Edits to a minibinder against a bS18 acetyltransferase

The target was [ribosomal protein bS18]-alanine N-acetyltransferase from Falseniella ignava.

Target sequence: MQRLTGKQLTPAQKELIIESFSEFNDTLATFRTERDNPYTVYYIEEGIGYVAGVELAGELEILRCYISPAYRGQGYGYELLRSVLEQTTLERCFLEVRVSNQRARSLYERVGFVTLDVRRNYYKNPNEDAIIMEWSEANFDNETNFSH

Starting binder sequence: MSAKRLEKFEQVREWLESQIEHYENAEIDDSEEFEEYEDEVFGRMEKVMEIHLGSEEAIEAFFEWVEENS

In silico complex, binder last:
Amino acid sequence: MQRLTGKQLTPAQKELIIESFSEFNDTLATFRTERDNPYTVYYIEEGIGYVAGVELAGELEILRCYISPAYRGQGYGYELLRSVLEQTTLERCFLEVRVSNQRARSLYERVGFVTLDVRRNYYKNPNEDAIIMEWSEANFDNETNFSH
Amino acid sequence: MSAKRLEKFEQVREWLESQIEHYENAEIDDSEEFEEYEDEVFGRMEKVMEIHLGSEEAIEAFFEWVEENS
Repeated sequence: MQRLTGKQLTPAQKELIIESFSEFNDTLATFRTERDNPYTVYYIEEGIGYVAGVELAGELEILRCYISPAYRGQGYGYELLRSVLEQTTLERCFLEVRVSNQRARSLYERVGFVTLDVRRNYYKNPNEDAIIMEWSEANFDNETNFSH
Repeated sequence: MSAKRLEKFEQVREWLESQIEHYENAEIDDSEEFEEYEDEVFGRMEKVMEIHLGSEEAIEAFFEWVEENS
């Protein structure tokens, strides 16, 4: 897994991200705006998948988690997310997910995300509530039973 | 203001400045396509402020800080 800024993306890595556009309603315009921002990060497993996010002051908002179709159902999503969360500078991580997306929610829960909030009518086309999920360094420590 | 809050304010401001610059220089001729782009860009700005600043108090303090340091 490599951690990259938008300026560090190779043509092959951009092609992997563009491959995901149809799943996330991204465009070349929104992708350019995203990758030109100095706080955008890409965590890439070459040829397999990526996590895109905004990383500010040790806090990461996950924008997308994508695994190329040929590699789905094989645990790559779990391993990629786990590797991202193991970054020593990362204190907290946030994401939003459609309430109906049970598969993604289960994956996020397995790597240690918990529900923080529910936002009504957050998504459009179709309208749907979002679940806001959080992972934090403190929650990880609690799971190792340091509390007592 | 704490060092951690100042770090967040500086990085959120820099993040927003990049988004605004790109939005102002966007060359999208189709009005419907531009409206969708505009909604996406400004929607992202709101989300970043909510996530990283966290409260209405912090967001208000952020904008006051930006005005004083511009």

All structures and outcomes here were computed rather than measured, with each edit's effect inferred from a predicted complex.

The first variant was K8M, which on this prediction would make binding stronger. In helix 1, K8 had formed a salt bridge with target E59. Methionine gave that up and lay against target L56, A57 and E59, while binder R44 picked up contact with target L63. Covering this partly nonpolar patch was probably worth more than the charge pair. K8M became the incumbent.

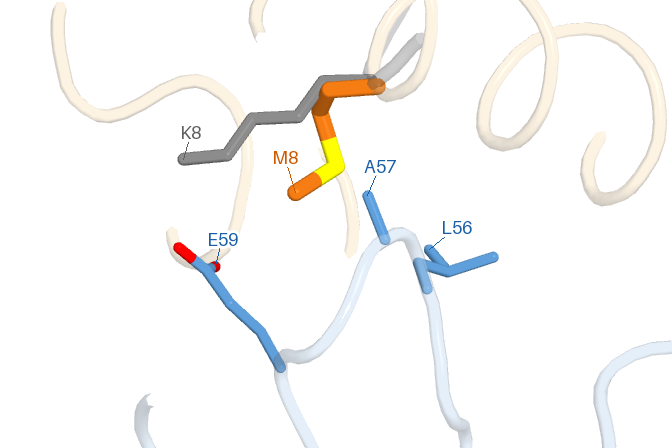
K8M beside target L56, A57 and E59, with the old side chain gray, the new one orange and target residues blue. Here and below, any dashes link polar atoms that lie close in one sampled model; the description keeps to bonds found in a majority of the models.

The Q11F variant was predicted to lose much of its affinity. Q11, in helix 1, had rested on target Y39 and A57 and hydrogen bonded to the A57 backbone. With phenylalanine, the complex could not be modelled with confidence. The ring cannot make that bond and may also have been too bulky. The incumbent stayed.

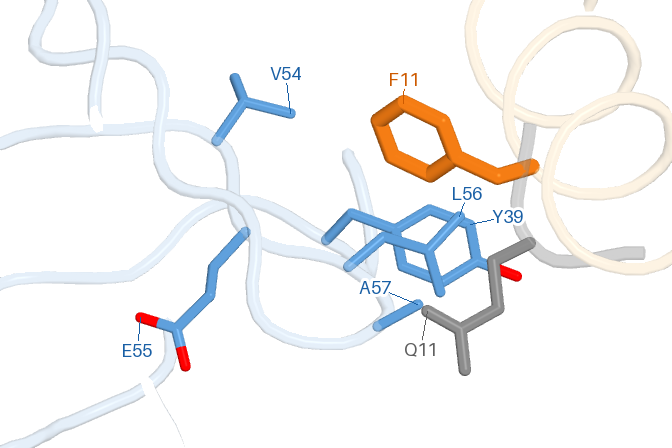
Q11F with target Y39, V54, E55, L56 and A57.

The expected effect of Q19M was that binding got neither stronger nor weaker. This helix 1 position traded a hydrogen bond to target N37 for contact with target T33. Either the bond mattered little or the new packing made up for it. Q19 was kept.

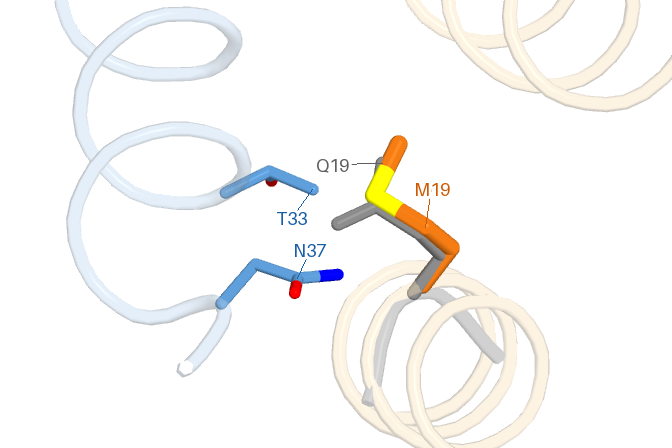
Q19M with target T33 and N37.

The predicted binding call for Y37W was a loss. Binder Y37, in helix 2, had lain against target A29 and T30 and hydrogen bonded to T33, whereas tryptophan found no stable contact. Binder Q19 and H22 also lost their hydrogen bonds to target N37 and D36, although S18 swapped packing for a bond to N37 and K47 gained a salt bridge with target E61. The larger ring, lacking a hydroxyl, seemed to fit the target helix poorly and was discarded.

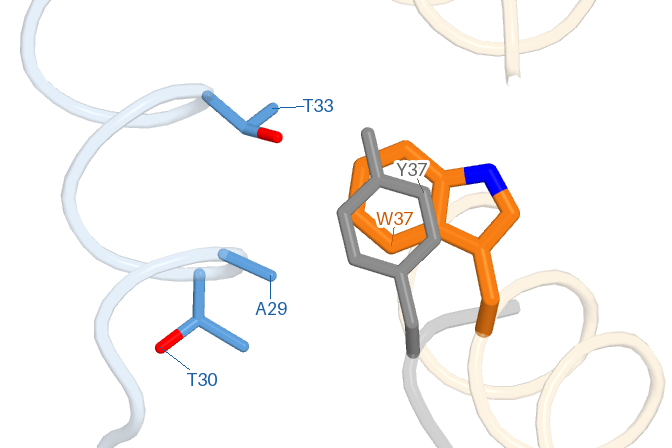
Y37W with target A29, T30 and T33.

On this prediction, M8L would leave binding about the same. Of methionine's partners, target L56, A57 and E59, leucine kept only A57, and binder H52 lost its hydrogen bond to E59. The earlier gain therefore probably owed more to nonpolar character than to methionine's particular reach. M8 stayed.

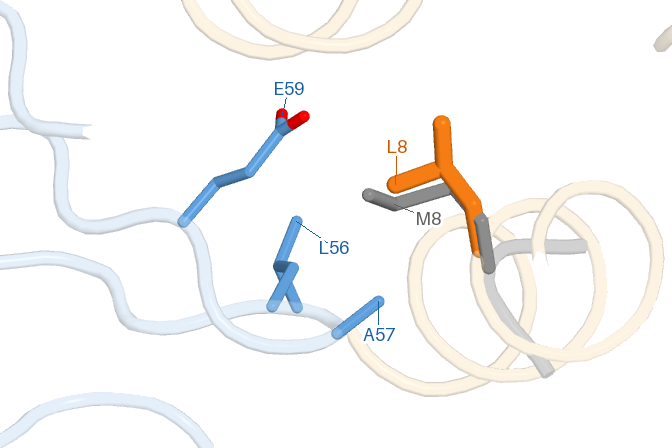
M8L with target L56, A57 and E59.

The E14D variant was expected to keep the incumbent's affinity. Both acids, in helix 1, touched target Y39 and hydrogen bonded to it, so the shorter side chain apparently did the same job. The edit was not carried forward.

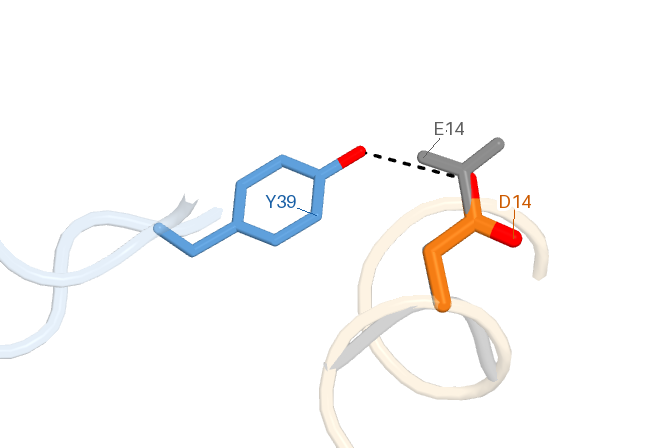
E14D with target Y39.

The predicted effect of K4R with V48M was much weaker binding. In helix 1, arginine kept lysine's hydrogen bond to the target A57 backbone and its salt bridge with E91, and added a bridge to E59. In helix 2, V48 had only grazed target V54, L56 and E61, while methionine pressed against V54 and L56. These contacts did not explain the loss. Crowding at position 48 was possible, but neither edit was tested alone, and both were dropped.

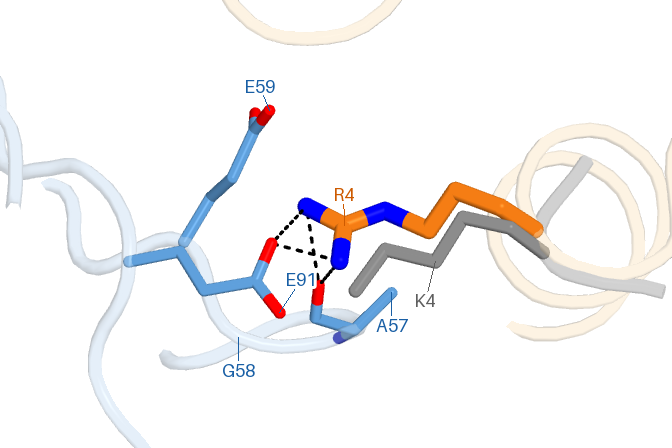
K4R with target A57, G58, E59 and E91.

For I51Q, the predicted binding call was no change. I51, in helix 2, had touched target E61 and F94. The polar glutamine kept only E61, and binder H52 lost its bond to target E59. Contact with the F94 ring appeared dispensable, but the incumbent remained.

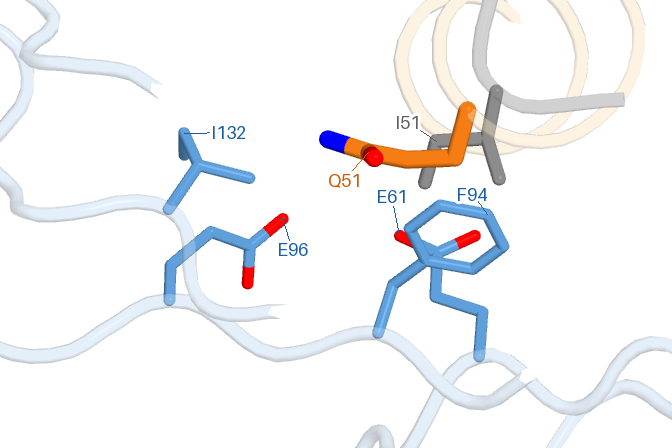
I51Q with target E61, F94, E96 and I132.

On this prediction, I51L would make no real difference to binding. Leucine met target E61 and F94 just as isoleucine had, suggesting that the site was indifferent to where the side chain branched. I51 was retained.

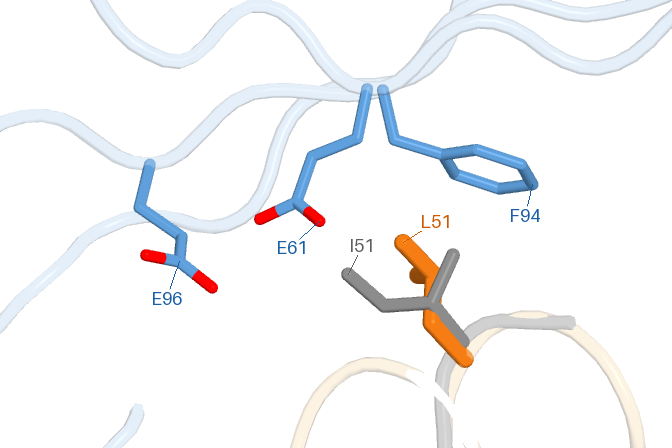
I51L with target E61, F94 and E96.

The variant combining K4Y and E40Q was predicted to match the incumbent's affinity. Y4 gave up lysine's salt bridge with target E91 and its bond to the A57 backbone, instead leaning on A57 and hydrogen bonding to E59. In helix 2, Q40 touched target T30 as glutamate had. Neither charge looked essential, though opposing effects could have cancelled. Neither edit was kept.

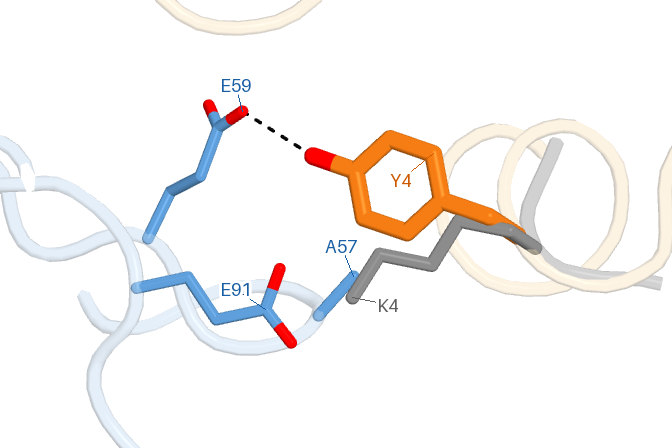
K4Y with target A57, E59 and E91.

The modelled effect of E40Y was stronger binding. Glutamate had touched only target T30, while tyrosine spread across T30 and T33, about one helical turn apart. Elsewhere, binder K4 lost its bond to the target A57 backbone, Y37 left target T30, and R44 left target L63. The broad ring's cover of the threonines plausibly outweighed those losses. E40Y joined K8M in the incumbent.

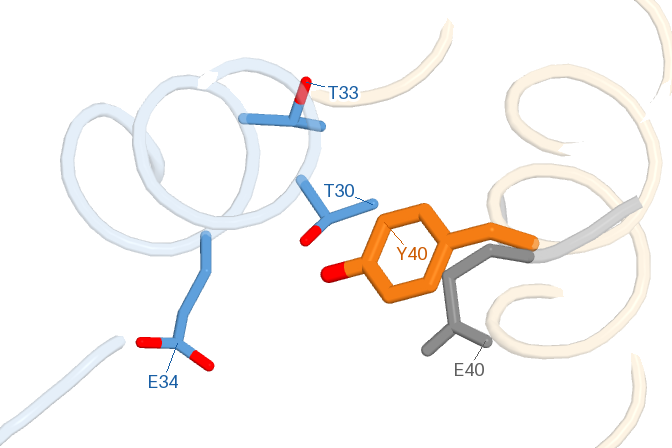
E40Y with target T30, T33 and E34.

The computed binding call for K47S was no change. K47, in helix 2, had lain against target E96 and Y122, with a salt bridge to the first and a hydrogen bond to the second. Serine hydrogen bonded to target E61 and E96 instead, while binder K4 regained its bond to the target A57 backbone and Y37 returned to target T30. A small polar group seemed sufficient, but brought no advantage, and K47 stayed.

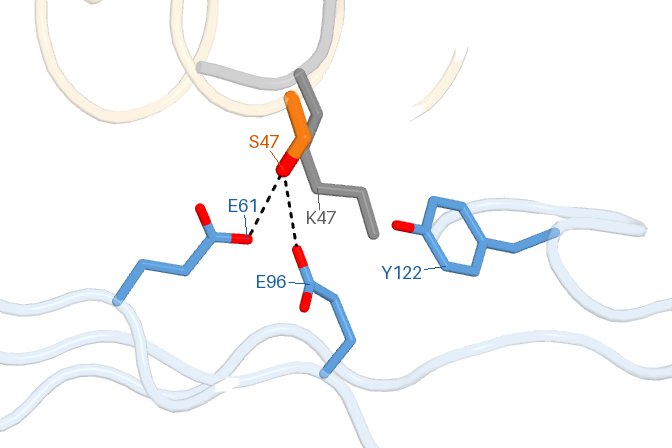
K47S with target E61, E96 and Y122.

On this prediction, W15Y together with H52F would strengthen binding. In helix 1, Y15 reproduced tryptophan's contacts with target N37, Y39 and V54, including the bond from its own backbone to N37. In helix 2, H52 had touched target L56 and E59 and hydrogen bonded to E59. F52 lacked that bond but spread over V54, L56, E59 and E61, and binder Q11 also reached target L56. Better nonpolar packing on this strand surface was a plausible cause, though the credit could not be divided between the edits. Both entered the incumbent.

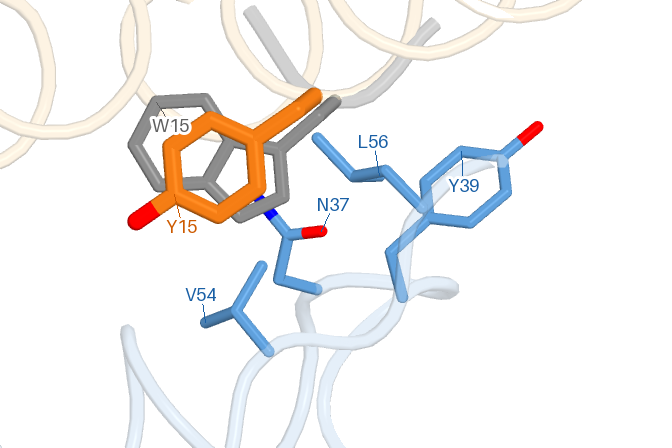
W15Y with target N37, Y39, V54 and L56.

The H22S and K47E variant was expected to hold the incumbent's affinity. In helix 1, S22 still touched target T33 but lost histidine's packing and hydrogen bond with D36. E47 left lysine's contacts with target E96 and Y122 and formed a salt bridge with R119, at the price of sitting near the like charges of E61 and E96. Binder I51 lost contact with target E61. The new attraction may have offset the repulsion. The pair was not adopted.

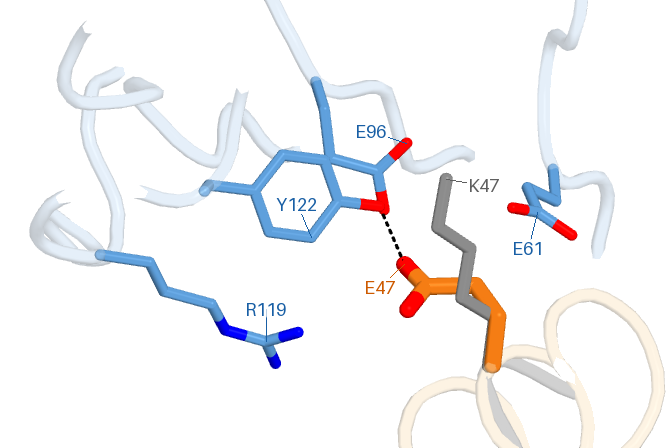
K47E with target E61, E96, R119 and Y122.

The expected effect of Y40F with R44Y was weaker binding. In the incumbent, Y40 lay on target T30 and T33 and hydrogen bonded to the T30 backbone; phenylalanine, without the hydroxyl, kept only the T30 packing. In helix 2, Y44 exchanged arginine's salt bridge with target E61 for contact with L63. Binder K47 moved off target Y122 and paired with E61. Either lost polar interaction could have been responsible, and both edits were rejected.

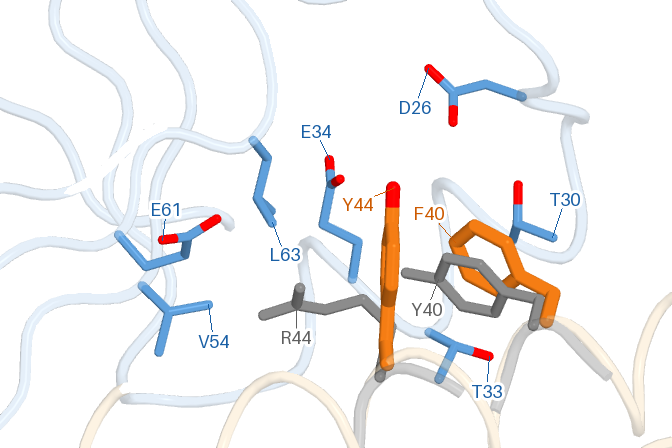
Y40F and R44Y with target T30, T33, E61 and L63.

For E50N, the predicted binding call was no change. E50, in helix 2, had formed a salt bridge with target R119, while the shorter, neutral asparagine made no lasting contact. The bridge apparently contributed little, as is common for charge pairs exposed to water. The incumbent stood.

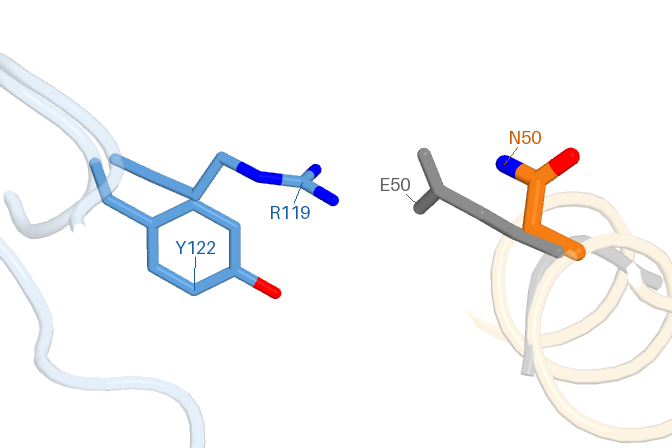
E50N with target R119 and Y122.

On this prediction, E14R with K47D would leave binding much as it was. R14 still lay on target Y39 but lost the hydrogen bond. D47 gave up the salt bridge with target E96 and sat near the negative charges of E61 and E96, yet paired with R119 and both touched and hydrogen bonded to Y122. Binder Y37 gained contact with target T30, and E50 packed against target R119. With both charges nearby, position 47 seemed able to find a partner either way. Neither edit was carried forward.

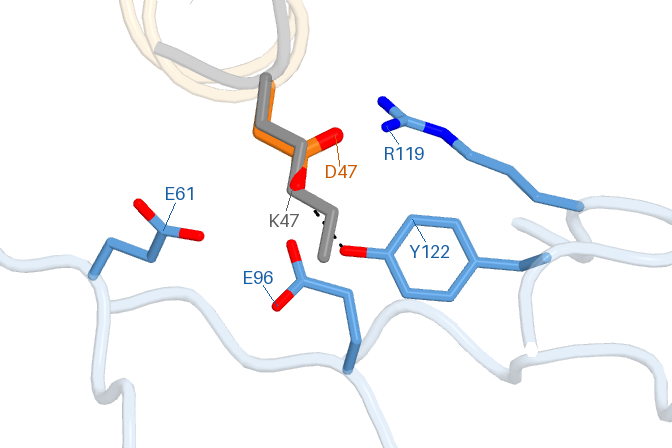
K47D with target E61, E96, R119 and Y122.

The K47F variant was predicted to keep the incumbent's affinity. Phenylalanine lost the salt bridge with target E96 but touched E61, E96, Y122 and I132. Binder Y15 lost contact with target Y39, and I51 with target E61. Wider packing brought no net benefit, perhaps because much of this surface was charged. K47 remained.

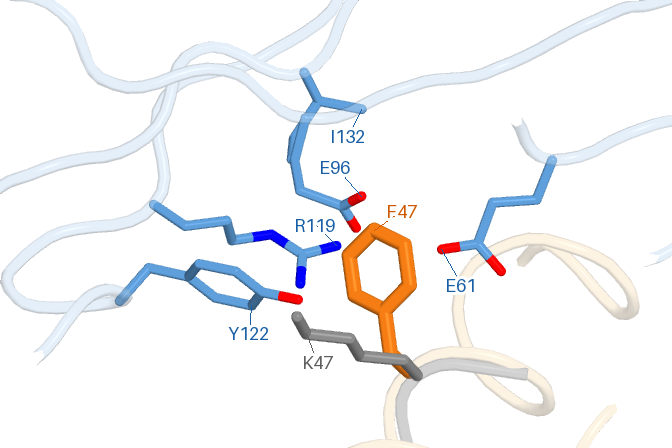
K47F with target E61, E96, R119, Y122 and I132.

The best design overall carried K8M, W15Y, E40Y and H52F. Its interface was modelled with confidence, and it was predicted to bind far more strongly than the starting design.

Final binder sequence: MSAKRLEMFEQVREYLESQIEHYENAEIDDSEEFEEYEDYVFGRMEKVMEIFLGSEEAIEAFFEWVEENS

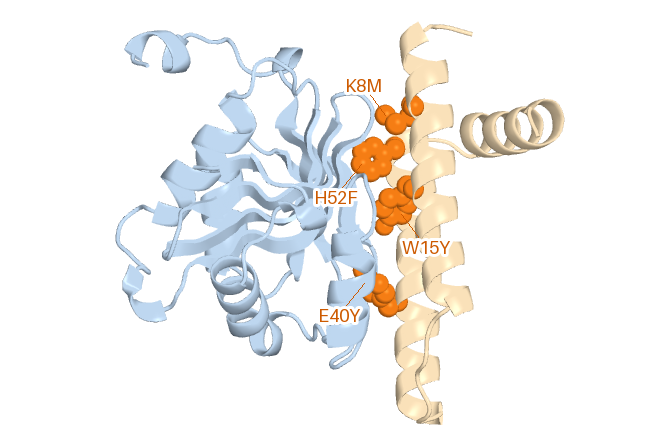
The final complex, with the target pale blue, the binder pale orange and side chains that differ from the start as orange spheres.

The predictions favored nonpolar cover of the target surface around V54, L56 and A57: methionine or leucine at binder position 8, and Y15 with F52, tested only as a pair. Beside these they favored keeping Q11, whose amide could bond to the target A57 backbone. Along the target helix bearing A29, T30 and T33, they favored tyrosines at binder positions 37 and 40, each offering a ring for packing and a hydroxyl for hydrogen bonding. R44 opposite target E61 looked worth keeping, although its contribution was never isolated from that of the Y40 hydroxyl.

Binder positions 14, 19, 47, 50 and 51 accepted every substitution tried with little predicted change, as did position 22 in one paired variant. What the predictions argued against was phenylalanine at 11, tryptophan at 37, and the combinations K4R with V48M and Y40F with R44Y. Added bulk or an extra salt bridge was no assurance of a predicted gain; the favored designs packed well against the target's uncharged patches while keeping the hydrogen bonds from Q11 and Y37.